Student: The target is a carboxypeptidase regulatory-like domain-containing protein from an Acidobacteriota bacterium: MWNRRRLLACLLLGSSSLWAKKKKKKAAKDENLGLLTGTVFQSSGFSLPGAKVTATAEDDPKVKFETISDGRGEFSFRAPAGAEPGSARRYKVRAEAKGFQPGEKSADVYLAQRTNMNLLLSPEKAQ

The starting nanobody, numbered sequentially, is: QVQLQESGGGLVQAGGSLRLSCAASGTISSDSMTGWYRQAPGKEREFVATIDDEDKTYYADSVKGRFTISRDNAKNTVYLQMNSLKPEDTAVYYCAVFDLVGRYTSYWGQGTQVTVSS

The predicted pose of the binder on its target:
Amino acid sequence: MWNRRRLLACLLLGSSSLWAKKKKKKAAKDENLGLLTGTVFQSSGFSLPGAKVTATAEDDPKVKFETISDGRGEFSFRAPAGAEPGSARRYKVRAEAKGFQPGEKSADVYLAQRTNMNLLLSPEKAQ
Amino acid sequence: QVQLQESGGGLVQAGGSLRLSCAASGTISSDSMTGWYRQAPGKEREFVATIDDEDKTYYADSVKGRFTISRDNAKNTVYLQMNSLKPEDTAVYYCAVFDLVGRYTSYWGQGTQVTVSS
Repeated sequence: MWNRRRLLACLLLGSSSLWAKKKKKKAAKDENLGLLTGTVFQSSGFSLPGAKVTATAEDDPKVKFETISDGRGEFSFRAPAGAEPGSARRYKVRAEAKGFQPGEKSADVYLAQRTNMNLLLSPEKAQ
Repeated sequence: QVQLQESGGGLVQAGGSLRLSCAASGTISSDSMTGWYRQAPGKEREFVATIDDEDKTYYADSVKGRFTISRDNAKNTVYLQMNSLKPEDTAVYYCAVFDLVGRYTSYWGQGTQVTVSS
């Protein structure tokens, strides 16, 4: 069960008393992680800050992450990658914002690699 | 770095047509959006049309049905066909590219004048 990921997670928490004796087996810091980044933008080409972005693993809906796009419209997730080196884990990534139709796109996350993707939201039609 | 050069502006009578071109130099990522924007005297710059990396197009309501954006990837050029022009279309027209790889980045051309006489 112990691997280099668990050791690195413990080192990353080394400045904190939180790693101590009551630390339970927490998988998040020990998983084979990739970086999933991107930009939420609108059909005008401008970025869209404040969008709610959700990444859900297609093979397990319990593996789910949520964030808000920043002032540049950017988001990022550190998310579990494929189980084997060079394999991918596929995520459905969805963005929502008031006044816009939701946008959705799939992305593949690889161990220790950055996957960049972008989400286009179109305005809800005006009356 | 991307550099953009607009062309095709000029003077035209109402009801007439113009075709604007936006030639890009440098590398445009496959994950980008290119568009046209315009600014009339005393007004804010406004969105006209965009085309994404899958050739899907978007238009401002004021130009739908009259303007068409298109792309020629072999020439690294985006076009705006403007038909049924009206005096209110008079503006400086700008091309922009939004590069979405890594940090969100925008590149803008210098603009081309379109004047529609009544």

Tutor: All structures and outcomes here are computed, not measured by experiment.

Student: How does the nanobody's L100G, Y104P variant bind compared with the starting sequence?

Tutor: More weakly, by prediction, so the parent sequence, meaning the best so far, stays. In CDR3, L100 rests against target F41 and N118, while Y104 contacts target T39, F46 and S47. The variant has no reliable placement, perhaps because proline removes Y104's ring and hydrogen bonds.

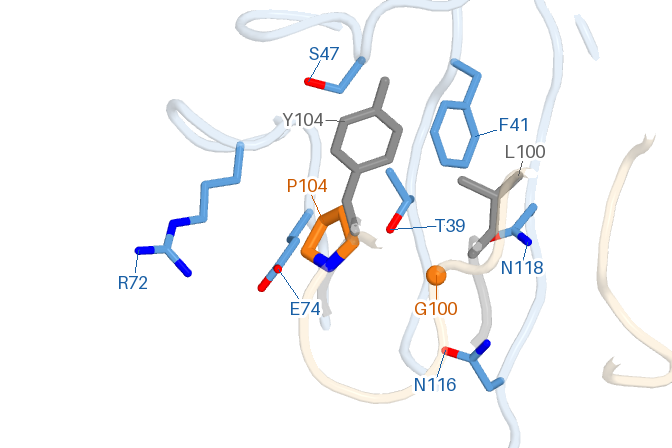
L100G and Y104P near target T39, F41 and N118, with old side chains gray, new ones orange and target residues blue. Dashes in these pictures mark polar contacts in a single prediction; the text follows the consensus of the predictions, so the two can differ.

Student: Does L100G with V101G favour binding or disfavour it?

Tutor: It is predicted to favour it greatly, and both enter the parent sequence. The leucine's packing and the valine's slight contact with target N116 disappear, but the backbone at 100 and 102 hydrogen-bonds to target N118 and N116. Binder D31 gains a salt bridge to target K105. Glycines may let CDR3 settle against the target's strand.

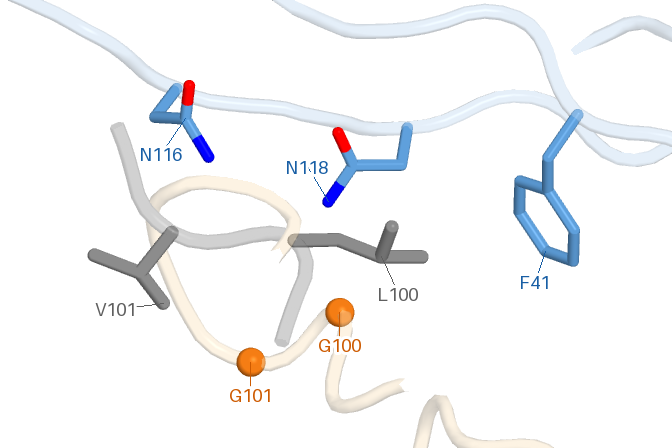
L100G and V101G beside target F41, N116 and N118.

Student: Does the nanobody bind better with F98M and G100A?

Tutor: No, the prediction is far worse, with no dependable pose. In CDR3, F98 lies against target G45 and F46, and G100 bonds to target N118. Losing the ring or crowding the glycine's position could be responsible.

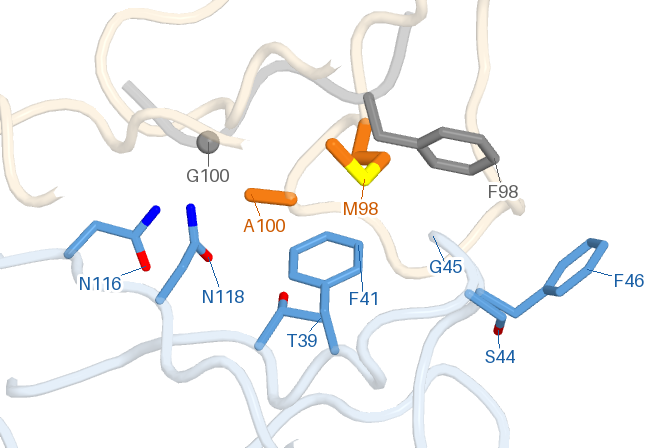
F98M and G100A near target G45, F46 and N118.

Student: Would the Y58F, F98M variant outcompete the parent sequence?

Tutor: No, it is expected to lose badly, and its placement is uncertain. Y58 in CDR2 contacts target S43. F98M recurs here, suggesting that methionine replaces the ring poorly, though neither variant isolates it.

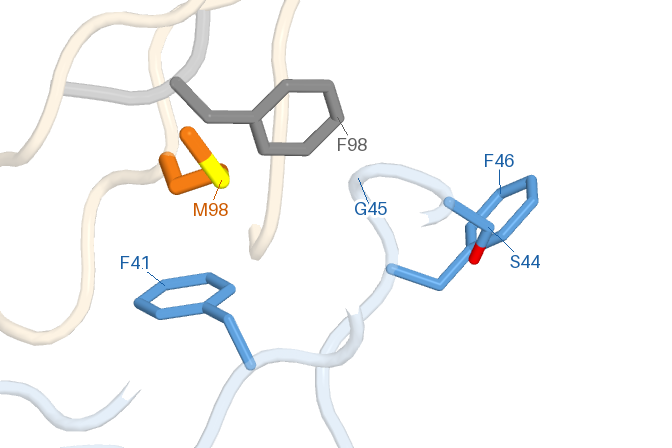
F98M near target F41, G45 and F46.

Student: Do G100P and G102F strengthen binding?

Tutor: No, predicted binding gets far weaker, without a credible pose. These CDR3 glycines offer their backbone to target N116 and N118. Proline's rigidity or phenylalanine's bulk may prevent that approach.

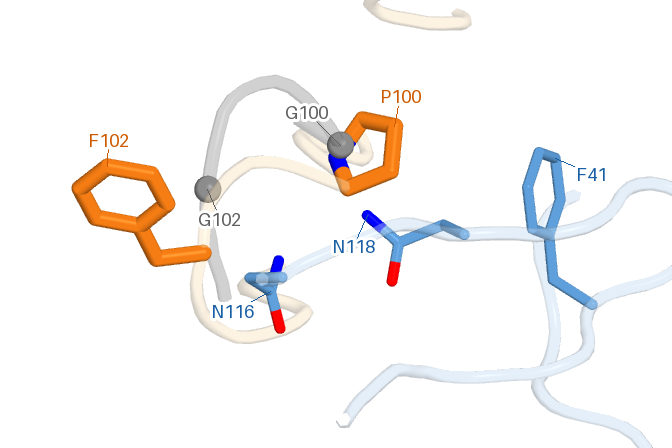
G100P and G102F overlaid on the parent's pose near target N116 and N118.

Student: How does the D31Y, Y58M variant compare with the parent sequence?

Tutor: It is modelled to bind far more weakly, with no settled position. It gives up CDR1's salt bridge to target K105 and the ring beside target S43, and their effects cannot be separated here.

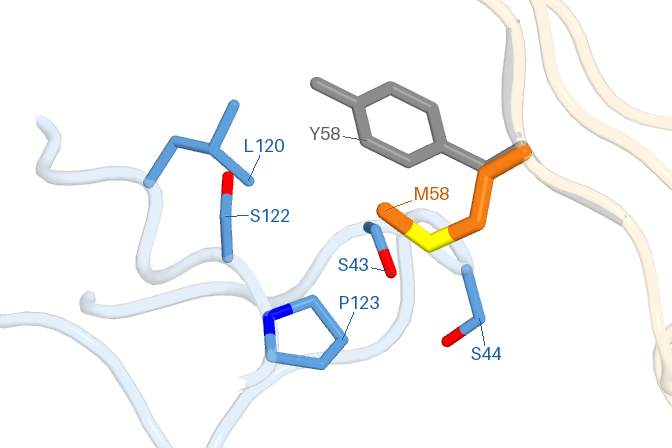
Y58M overlaid on the parent's pose near target S43 and L120.

Student: Does Y104H favour binding or disfavour it?

Tutor: It strongly disfavours predicted binding, leaving no trustworthy pose. Y104 nestles among target T39, F41, G45 and N118 and hydrogen-bonds to that glycine's backbone. Histidine is probably too short and polar to do the same.

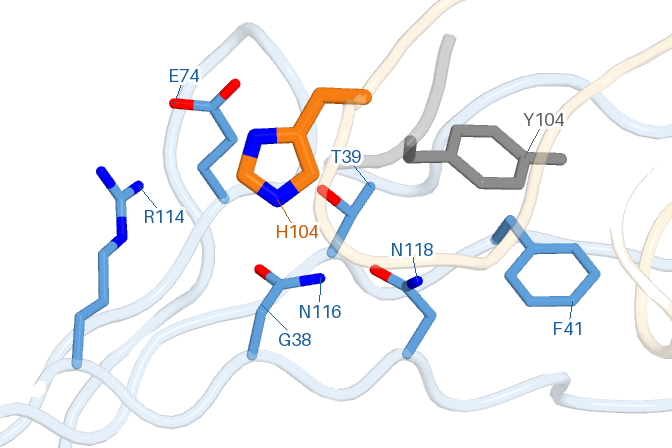
Y104H overlaid on the parent's pose near target T39, F41 and N118.

Student: Does the nanobody bind better with R103Y?

Tutor: No, far worse by prediction, and the pose becomes unreliable. In this parent sequence, CDR3's R103 forms a salt bridge with target E74, which neutral tyrosine cannot replace. That may be the cost.

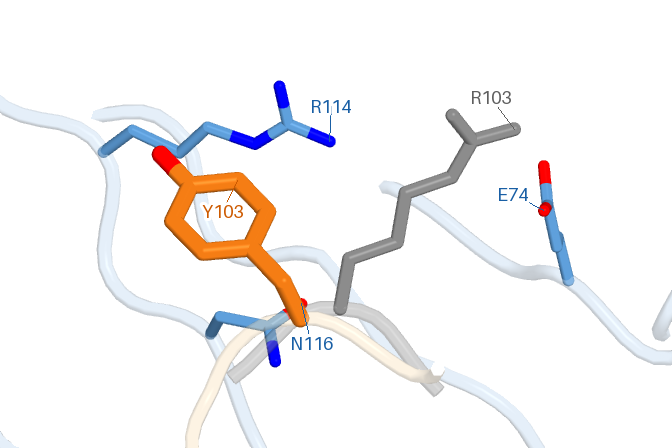
R103Y overlaid on the parent's pose near target E74.

Student: Would the M33L, K56E, Y104R variant outcompete the parent sequence?

Tutor: No, it is predicted to lose heavily and finds no clear placement. M33 in CDR1 meets target S43, G45 and L120, while K56 in CDR2 makes no lasting contact. Given Y104H's result, losing the tyrosine could be enough.

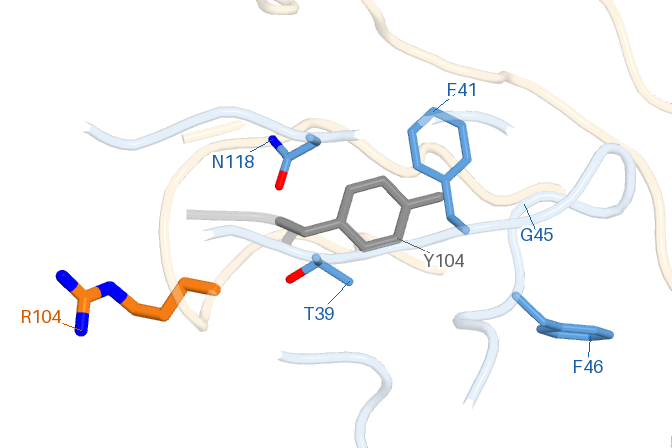
Y104R overlaid on the parent's pose near target T39, F41 and G45.

Student: Do D31Y and Y58F strengthen binding?

Tutor: Yes, they strengthen predicted binding, and both join the parent sequence. Y31 trades the salt bridge for packing against target N116 and M117 and a backbone hydrogen bond to target N118. F58 keeps target S43 and adds hydrophobic L120. Each appeared in a losing variant, which casts suspicion on their earlier partners, Y58M and F98M.

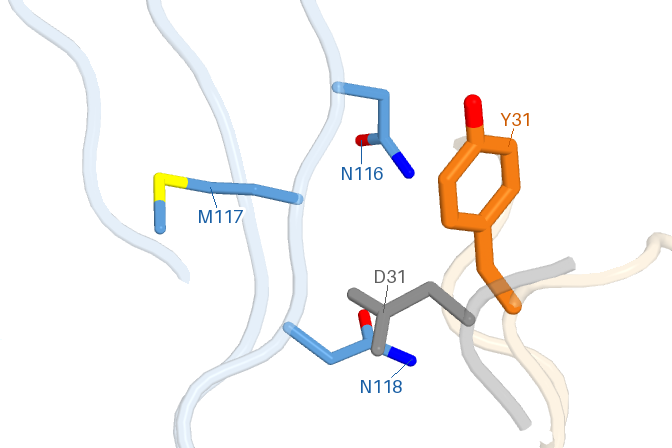
D31Y beside target N116, M117 and N118, with the old binder overlaid on the new pose.

Student: How does the D53Y, R103W variant compare with the parent sequence?

Tutor: Its computed binding is far weaker, with no convincing pose. D53 in CDR2 only grazes target N118. R103 pairs with target E74, though it also lies against like-charged R72. The lost salt bridge or either bulky ring might explain it.

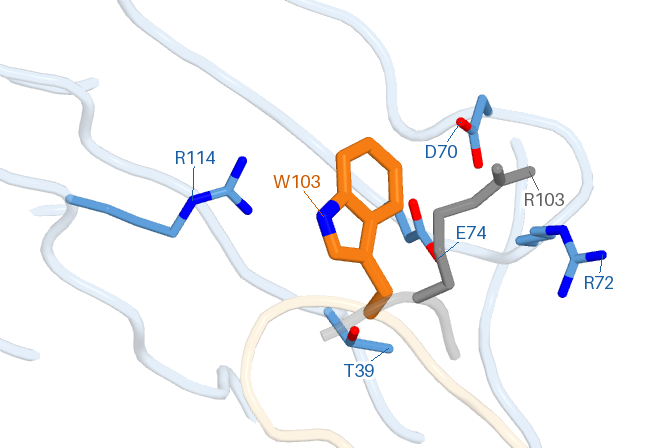
R103W overlaid on the parent's pose near target R72 and E74.

Student: Do M33W and F98Y favour binding or disfavour it?

Tutor: They are predicted to disfavour it sharply, and the placement is doubtful. M33 fits among target F41, S43, G45 and L120, and F98 meets target G45 and F46. This patch may lack room for tryptophan or an added hydroxyl.

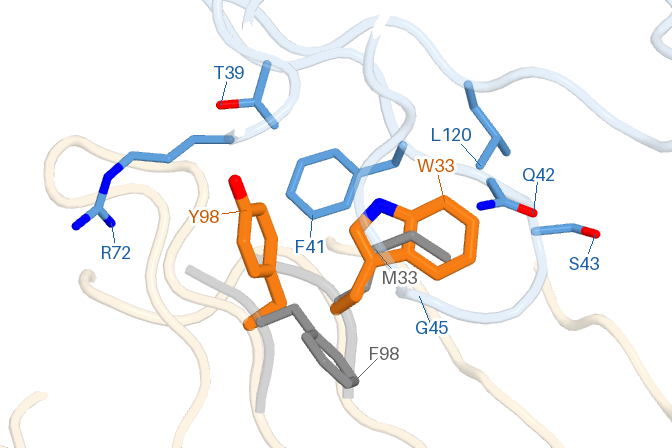
M33W and F98Y overlaid on the parent's pose near target F41, G45 and L120.

Student: Does the nanobody bind better with K56R?

Tutor: Yes, better by prediction, so the parent sequence takes it. The lysine has no lasting contact and the arginine merely brushes target L120, which explains little. The gain may be indirect: binder F98 reaches target F41, and binder G101's backbone bonds to target T39 and N118, although G100 loses its bond to target N116.

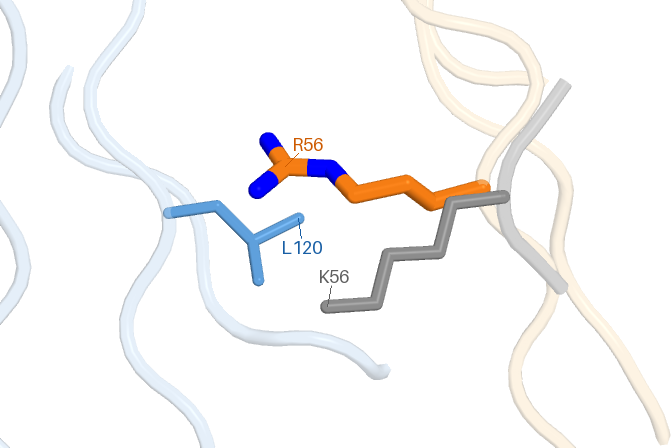
K56R beside target L120.

Student: Would the E54D, T105P variant outcompete the parent sequence?

Tutor: No, it is expected to fall far behind, with no secure pose. E54 in CDR2 forms a salt bridge with target K105, which shorter aspartate might miss. Binder T105 in CDR3 has no persistent contact.

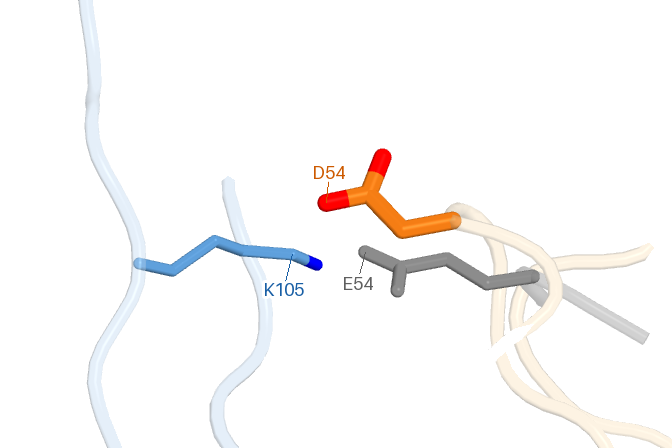
E54D beside target K105.

Student: Does T105P alone strengthen binding?

Tutor: No, modelled binding gets far weaker, again without a reliable pose. Contacts do not explain this, but proline may distort the backbone next to binder Y104. E54D therefore need not be the cause of the previous loss.

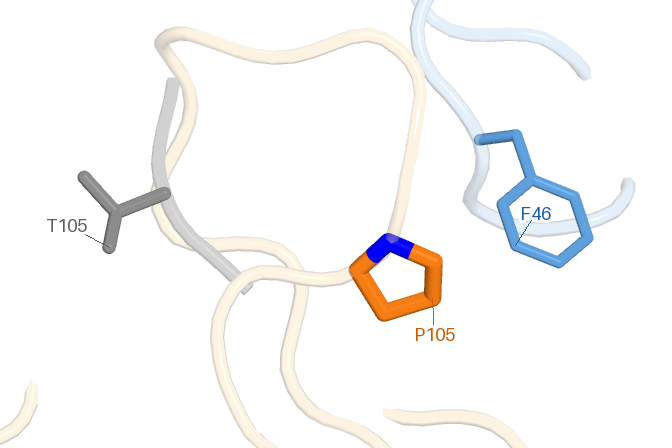
T105P overlaid on the parent's pose near target F46.

Student: How does the S32A, D99E, R103Y variant compare with the parent sequence?

Tutor: It is predicted to bind more tightly, and all three are kept. A32 in CDR1 gains contact with target F41, which E99, like D99, only skims. Y103 lightly touches target T39 and E74, while binder Y31 and D53 lose hydrogen bonds to target N118. Unlike before, the outgoing R103 has no salt bridge, only like-charged target R72 nearby. That may be why tyrosine now suits, though no substitution can be credited alone.

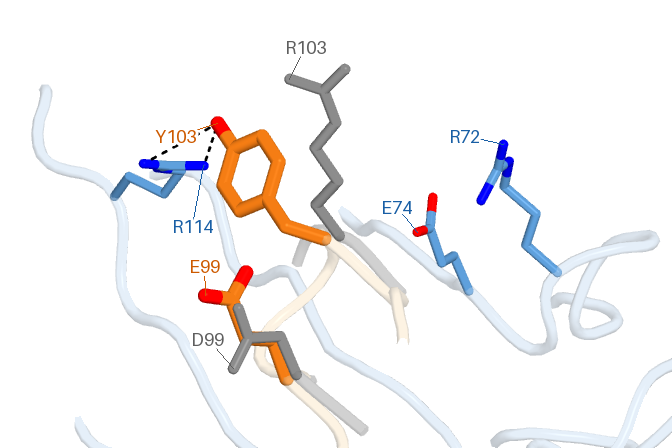
R103Y and D99E near target R72 and E74.

Student: Which design is best overall?

Tutor: This last variant, carrying D31Y, S32A, K56R, Y58F, D99E, L100G, V101G and R103Y. Its interface is confidently modelled, and its predicted binding far exceeds the starting nanobody's: QVQLQESGGGLVQAGGSLRLSCAASGTISSYAMTGWYRQAPGKEREFVATIDDEDRTFYADSVKGRFTISRDNAKNTVYLQMNSLKPEDTAVYYCAVFEGGGYYTSYWGQGTQVTVSS

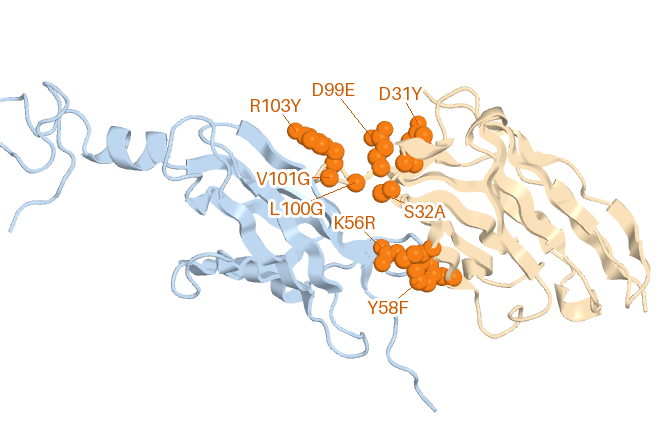
The final complex, with the target pale blue, the binder pale orange and side chains differing from the start as orange spheres.

Student: What does this target want from a binder?

Tutor: The predictions favour nonpolar cover for target F41, the S43 to S47 loop and L120, supplied by binder A32, M33, F58 and F98. Framework Y37, F47 and W108, with T50 in CDR2, also hold that loop, Y37 and T50 through hydrogen bonds to its backbone.

They favour tyrosine at binder 104, spanning target T39, F41, F46 and S47, and glycines at 100 to 102, which probably help the backbone reach target T39 and N118. Binder E54 supplies an acid for target K105, while the preferred charge at 103 seems to depend on its surroundings.

They argue against replacing Y104 or putting proline at 105 and, less certainly because the substitutions come in groups, against changing M33 or F98 or adding bulk to the CDR3 glycines.